Biochemist: The target is a type III secretion system SseB-like protein from Micrococcales: MEGTEIAADDAAFRSDSLASALEAQDTVAVALALRNDGVIVPLLDVEGPVQVRVFRRGDADKYMLLLFSSAATYVTMVPEESDHRVLKYDAATLLEFLQQNVGVLEAVWFDVAGPHAMQAAPEDVIAALELPRAE

The starting nanobody, numbered sequentially along its chain, is: QVQLQESGGGLVQPGGSLRLSCAASGSIIRIIFQGWYRQAPGKQREQVATILLGGTTFYADSVKGRFTISRDNAKNTVYLQMNSLKPEDTAVYYCNAEGLGANGVFEESWGQGTQVTVSS

The predicted pose of the binder on its target:
Amino acid sequence: MEGTEIAADDAAFRSDSLASALEAQDTVAVALALRNDGVIVPLLDVEGPVQVRVFRRGDADKYMLLLFSSAATYVTMVPEESDHRVLKYDAATLLEFLQQNVGVLEAVWFDVAGPHAMQAAPEDVIAALELPRAE
Amino acid sequence: QVQLQESGGGLVQPGGSLRLSCAASGSIIRIIFQGWYRQAPGKQREQVATILLGGTTFYADSVKGRFTISRDNAKNTVYLQMNSLKPEDTAVYYCNAEGLGANGVFEESWGQGTQVTVSS
Repeated sequence: MEGTEIAADDAAFRSDSLASALEAQDTVAVALALRNDGVIVPLLDVEGPVQVRVFRRGDADKYMLLLFSSAATYVTMVPEESDHRVLKYDAATLLEFLQQNVGVLEAVWFDVAGPHAMQAAPEDVIAALELPRAE
Repeated sequence: QVQLQESGGGLVQPGGSLRLSCAASGSIIRIIFQGWYRQAPGKQREQVATILLGGTTFYADSVKGRFTISRDNAKNTVYLQMNSLKPEDTAVYYCNAEGLGANGVFEESWGQGTQVTVSS
């Protein structure tokens, strides 16, 4: 499952509405930002097909999906890396990715290295994205 | 590799207070998660308090309002202030740090543990 590609420019690699929702620690606002805007998804820095970068704690069986309000908040987590590959996922792309991978994910984290980090269960994010869209 | 050393455990009466410290040393890897876990005899290790790189904190429900996690970045030290201690808080307390290693795998480091005993 691939995200929607956005033409590269620094302003296109952020969601201000998600950043504001996280600052408020407002889970409803986070869900709305995901539905109406998007989220920054880190990619593996490898040759070959574009792949979402997932993370694992120690010897855990399942992975964490780390999502970001901006490329900058991702860079904060990995400042020593020379290449910071990201895409911005819209709601449909994120939902599809979560539905296909929920069995191997234990957690979703938003802005894990930032000042307003938030954890969510993958099932809760799926449920929020599956709600009928506002008219 | 990060090495962790706990201190501050001991024997205390119910209602008392203790402050645990966890000093980090060794190779500096960007530590994303730091915190405290505890394990009572015959029970599984459980999360007590966590502090993230950016300062966000999380607590187990059983300790909310009584325990406070904090960090002094200049000293590479994490603290757990434990107030209103109860016999149920008796356990070995372990500090933990998780930093991002190669290939997206967080590397865990654990202290040796410090005993906290709450007894009349």

Structural biologist: Every structure and every change in binding here is computed from a model, not measured.

Biochemist: Would the L100E + F106Y variant outcompete the starting design for the target?

Structural biologist: No, it is predicted to lose badly. In the starting design, both CDR3 residues rest against target F55, and F106 also touches target M64. The variant has no reliable placement on the target. Adding a charge and a hydroxyl to this greasy patch probably costs it, though I can't separate the mutations.

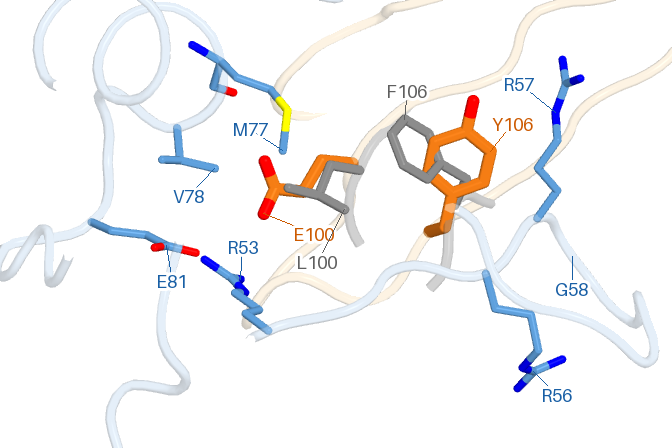
L100E + F106Y laid onto the earlier pose near target R56, R57 and M77, with old side chains gray, new ones orange and target residues blue. Here and below, any dashes link polar atoms that lie close in one sampled model; only those that persist from model to model count as bonds in the text.

Biochemist: True or false: the E98Q + E108N variant binds less tightly than the starting design.

Structural biologist: False; it is predicted to bind more tightly, and becomes the working design. In CDR3, E98's salt bridge to target R57 gives way to a hydrogen bond and packing from Q98. E108 lies against target G58, whereas N108 only grazes G58 and D59. Removing negative charge near that aspartate may help, but neither mutation is tested alone.

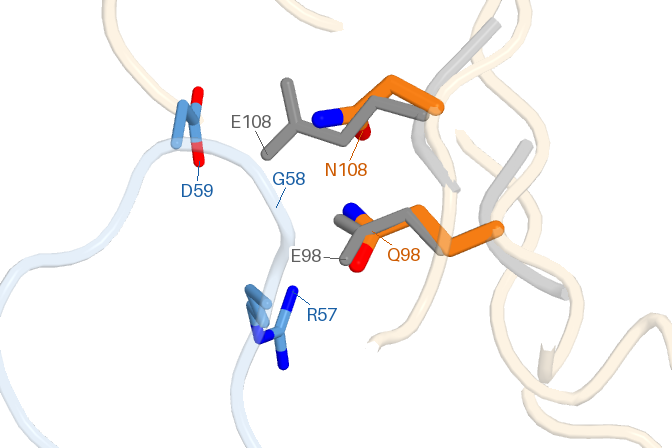
E98Q + E108N beside target R57, G58 and D59.

Biochemist: Assume L100F is introduced. Is binding predicted to drop?

Structural biologist: Yes, it's predicted to drop sharply. The ring keeps leucine's contact with target F55 and reaches M77 and V78 too. However, binder Q98 and G104 lose their hydrogen bonds to target R57 and R56, respectively. The extra bulk seems to shift CDR3 away from that strand.

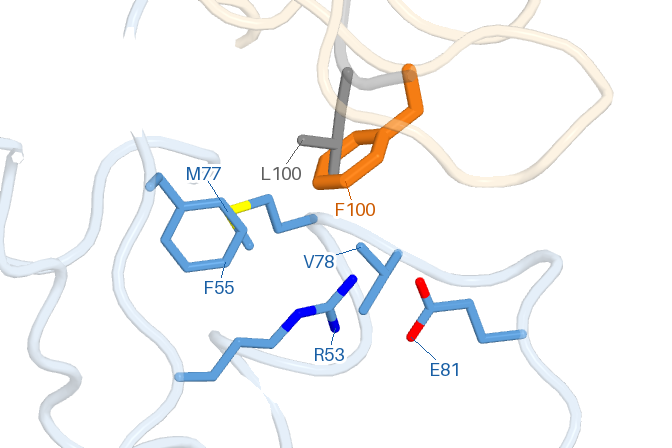
L100F among target F55, M77 and V78.

Biochemist: Would I32L + G54L + F106G outcompete the working design?

Structural biologist: No, it is expected to lose heavily, with no dependable pose. Beforehand, binder I32 touches target M77 and V112, G54 skims the target's A113 to P115 loop, and F106 nestles against target F55, M64 and L66. Deleting that ring is a plausible cause, but the other mutations could contribute.

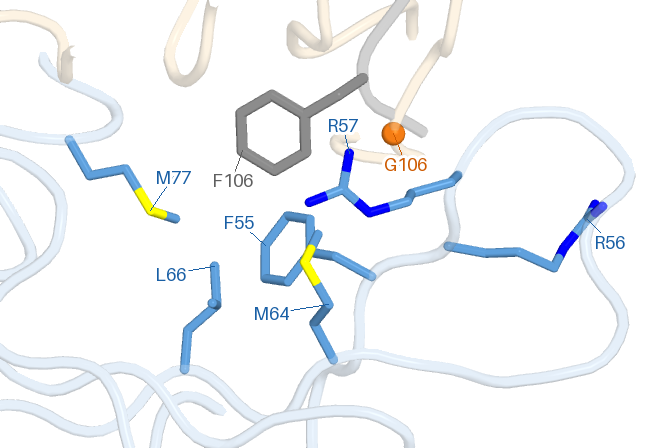
F106G with target F55, M64, L66 and M77.

Biochemist: True or false: F33A + G104F weakens binding.

Structural biologist: True, and greatly, in the prediction. F33 in CDR1 covers target R57, W109 and V112, while G104 in CDR3 pairs its backbone with target R56. Alanine would remove most of that packing, and phenylalanine might strain the loop, but the variant's position is too uncertain to tell.

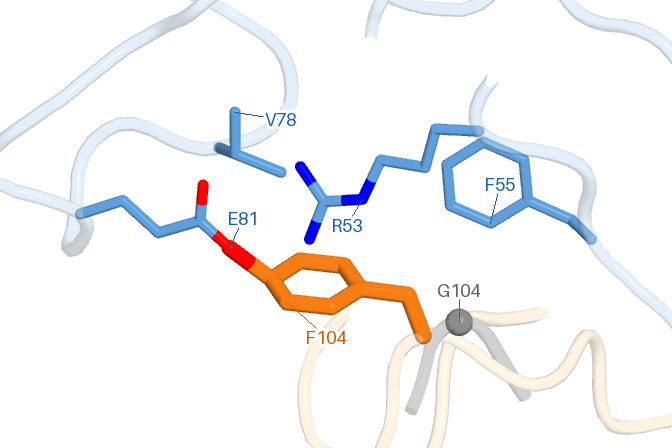
G104F near target R53, F55, V78 and E81.

Biochemist: Suppose L52F goes in. Is binding predicted to fall?

Structural biologist: Yes, the predicted fall is steep. L52 in CDR2 fits against target W109 and V112, and with phenylalanine no convincing complex emerges. Both side chains are hydrophobic, so I suspect size and shape matter here.

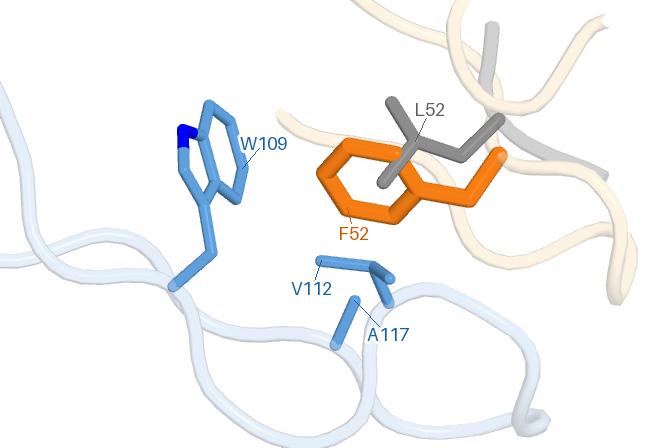
L52F beside target W109, V112 and A117.

Biochemist: Would L52A + G54S + T56S beat the working design?

Structural biologist: No, it is predicted to trail far behind, without a clear binding mode. Alanine shortens the side chain that meets target W109 and V112. The serines replace binder G54, at the edge of the target loop, and T56, which hydrogen-bonds to target A117's backbone. Lost packing may contribute, but the effects are entangled.

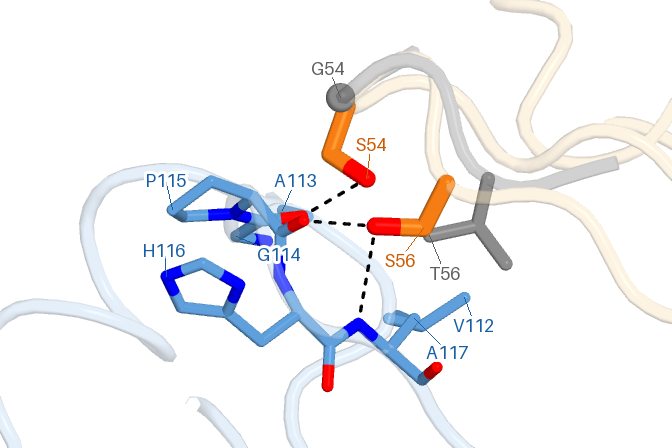
G54S and T56S along target residues V112 to A117.

Biochemist: True or false: T56S alone makes binding less tight.

Structural biologist: False; predicted binding is roughly equal, so the working design keeps threonine. Serine gives up packing against target A117, but retains the hydrogen bond to its backbone and adds one to that of target P115. The threonine methyl appears dispensable.

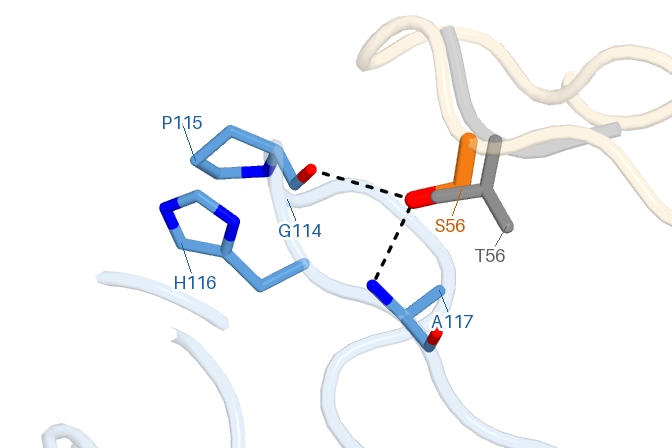
T56S with target G114, P115, H116 and A117.

Biochemist: Assume Q98D is introduced. Is binding expected to drop?

Structural biologist: Yes, it's expected to drop. Aspartate trades glutamine's hydrogen bond for a salt bridge with target R57 and also bonds to target G58's backbone. Meanwhile, binder G104 loses its backbone bond to target R56, and binder L52 loses target V112. The shorter side chain may gain its salt bridge at the expense of the wider fit.

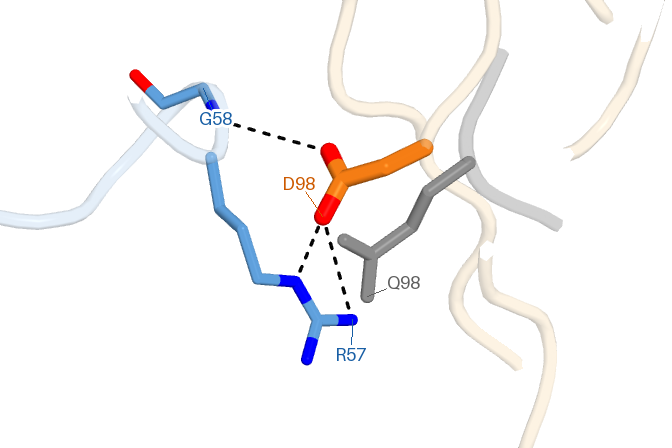
Q98D next to target R57 and G58.

Biochemist: Would L100R outcompete the working design?

Structural biologist: No, the model has it losing by a wide margin. Arginine reaches target M77 and V78 and forms a salt bridge with E80, but abandons leucine's partner, target F55. An exposed charge pair is probably a poor substitute for that hydrophobic contact.

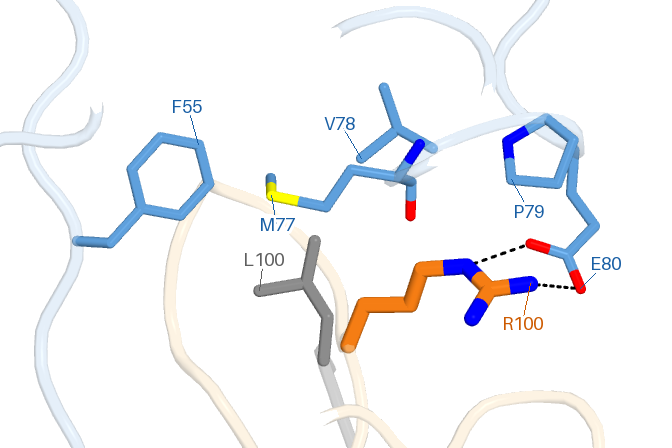
L100R with target F55, M77, V78 and E80.

Biochemist: True or false: the F33K + N108S variant binds less tightly.

Structural biologist: True, far less by prediction, and it has no trustworthy pose. Binder N108 only brushes the target, so I suspect F33K more: it removes a ring from target W109 and V112 and puts positive charge near target R57. The pair doesn't prove that, though.

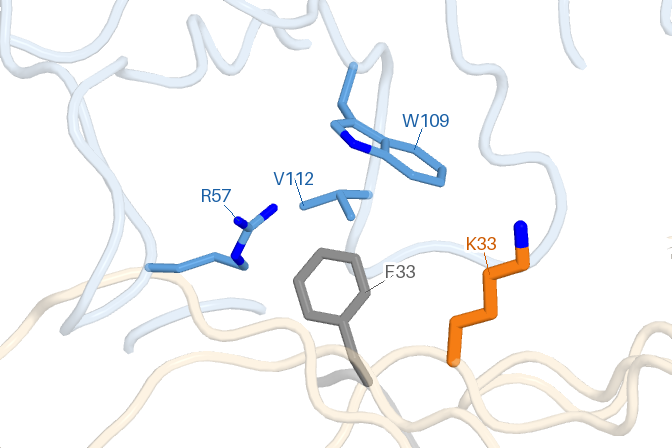
F33K near target R57, W109 and V112.

Biochemist: With L52Y, is binding predicted to decline?

Structural biologist: Yes, a large decline is predicted. Leucine sits against target W109 and V112, while the tyrosine variant cannot be placed with confidence. Together with L52F, this suggests there is little room for an aromatic ring.

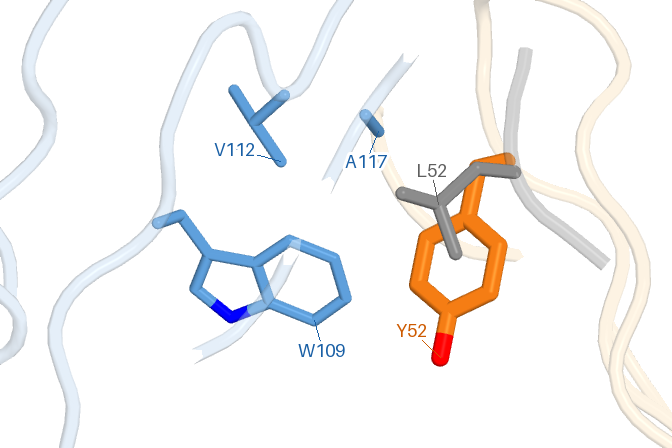
L52Y beside target W109, V112 and A117.

Biochemist: Would L52A + V105L + F106I win against the working design?

Structural biologist: No, it is predicted to lose. Binder A52 leaves target W109 and scarcely reaches V112, and binder L105 has less contact with target R56 than valine does. Binder I106 keeps the backbone bonds to target R56 and G58 and still meets F55 and M64, but misses L66. Thinner packing at several sites could explain it.

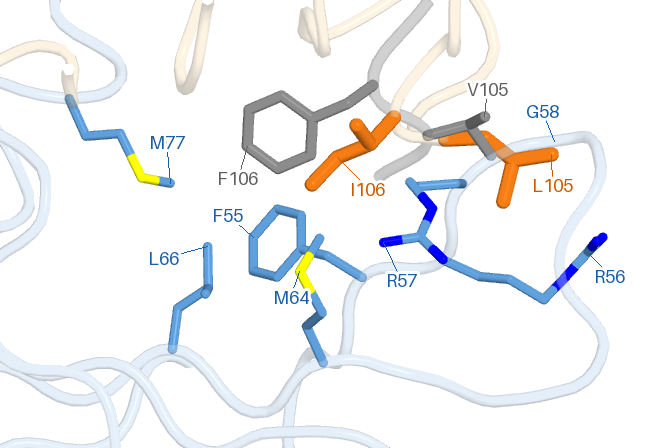
V105L and F106I with target F55, R56, M64 and L66.

Biochemist: True or false: G104D loosens binding.

Structural biologist: False; modelled binding is tighter, and G104D joins the working design. Aspartate preserves glycine's backbone bond to target R56, while its side chain lies against target R53 and F55 and forms a salt bridge with R53. Binder R30 also gains a salt bridge to target E80, though it comes close to the like-charged R53. The benefit likely comes from adding complementary charge while keeping the backbone pairing.

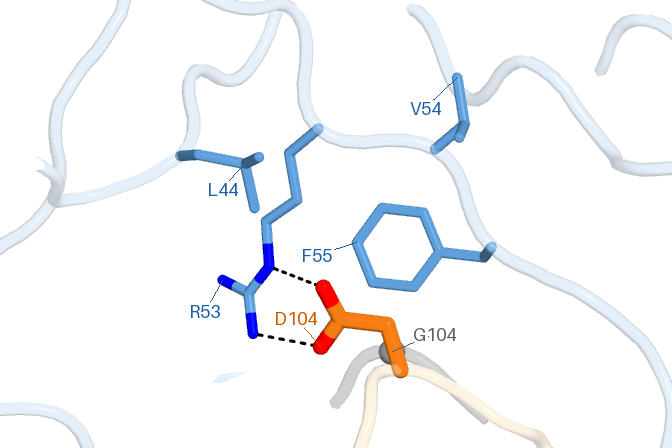
G104D near target L44, R53, V54 and F55.

Biochemist: Assume I28T + I29T + T56S is introduced. Is binding predicted to drop?

Structural biologist: No, it's predicted to rise, and all three are carried forward. The contacts don't readily explain why. CDR1 positions 28 and 29 have no lasting contact with the target before or after, and S56 engages target P115 and A117 just as threonine does here. Elsewhere, binder F58 picks up target A117 and binder F106 picks up target M77, so the effect may be indirect.

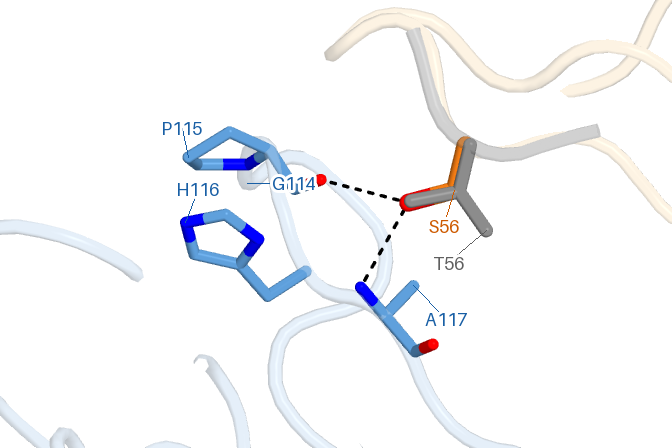
T56S alongside target residues G114 to A117.

Biochemist: Would G54S + S56L + F58V outcompete that working design?

Structural biologist: No, it is expected to lose. Binder S54 gains packing against target P115, and binder L56 touches target W109, A117 and M118, but leucine has no hydroxyl to bond with the P115 and A117 backbone. Binder V58 hardly reaches target W109, where phenylalanine makes solid contact. The new packing apparently can't repay those losses.

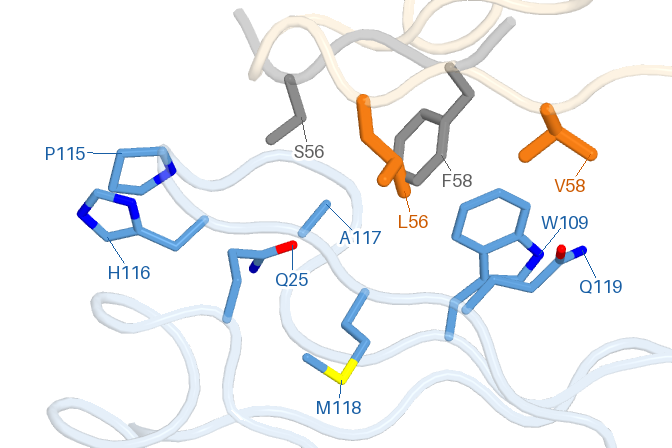
S56L and F58V with target W109, P115, A117 and M118.

Biochemist: True or false: the F106N variant binds less tightly.

Structural biologist: True, its computed binding is much weaker. Asparagine keeps the backbone bonds to target R56 and G58 but loses the ring's contacts with target F55, M64, L66 and M77. Binder D104's backbone bond to R56 goes too. This single mutation argues that position 106 needs hydrophobic bulk as well as backbone pairing.

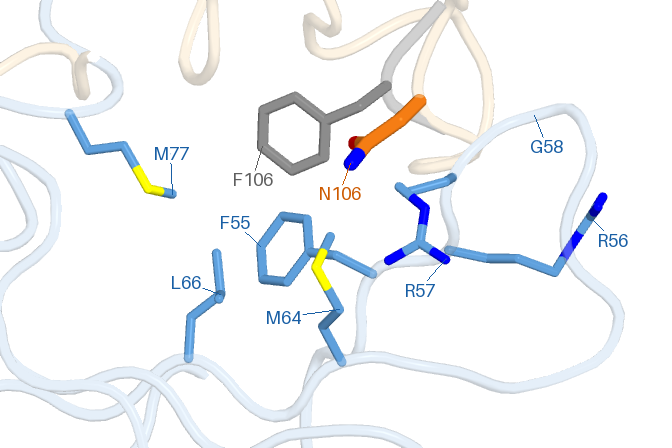
F106N among target F55, M64, L66 and M77.

Biochemist: Suppose L52Q + G54L is introduced. Is binding predicted to fall?

Structural biologist: Yes, it's predicted to fall a long way. Binder Q52 keeps target V112 and bonds to A113's backbone, but loses W109. Binder L54 lies along target A113 to P115, which glycine only skims. Binder I32 and F106 also lose target V112 and M77, respectively. A polar group at 52, bulk at 54, or both may disturb the fit.

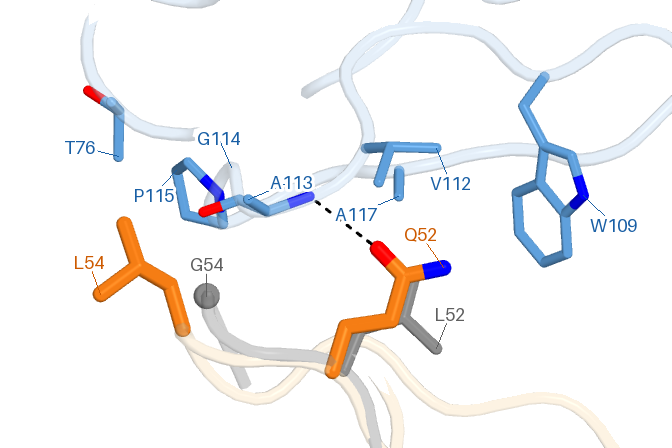
L52Q + G54L near target W109, V112, A113 and P115.

Biochemist: Which design is best overall?

Structural biologist: The one carrying I28T + I29T + T56S + E98Q + G104D + E108N. It is predicted to bind far better than the start, with a confidently modelled interface. Its sequence is: QVQLQESGGGLVQPGGSLRLSCAASGSTTRIIFQGWYRQAPGKQREQVATILLGGSTFYADSVKGRFTISRDNAKNTVYLQMNSLKPEDTAVYYCNAQGLGANDVFENSWGQGTQVTVSS

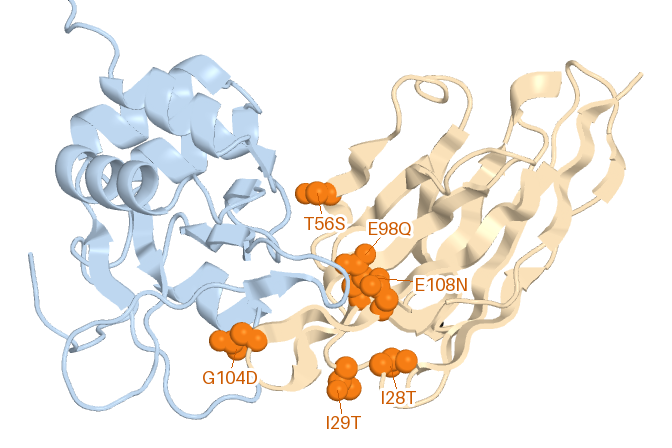
The whole final complex, with the target pale blue, the binder pale orange and side chains that differ from the start as orange spheres.

Biochemist: What does this target want from a binder?

Structural biologist: The predictions favor closely fitted hydrophobic side chains on two patches. Binder L100 and F106 cover target F55, with F106 extending to M64, L66 and M77. Binder I32, F33, L52 and F58 cover the patch formed by target W109 and V112.

Around these, they favor backbone pairing from binder positions 104 and 106 to target R56 and G58, aspartate at 104 for target R53, and a small hydroxyl side chain at 56 for the target's P115 and A117 backbone. Neutral amides at 98 and 108, favored as a pair, hydrogen-bond to target R57 and D59, while binder R30 pairs with target E80 and E81.

They disfavor aromatic rings at 52, a ring or a charge at 100, and small or polar replacements at 106. Losing F33 or adding bulk at 54 also looks risky, though that evidence comes only from combined mutations. A new salt bridge seems worthwhile only when the existing packing and backbone bonds largely survive.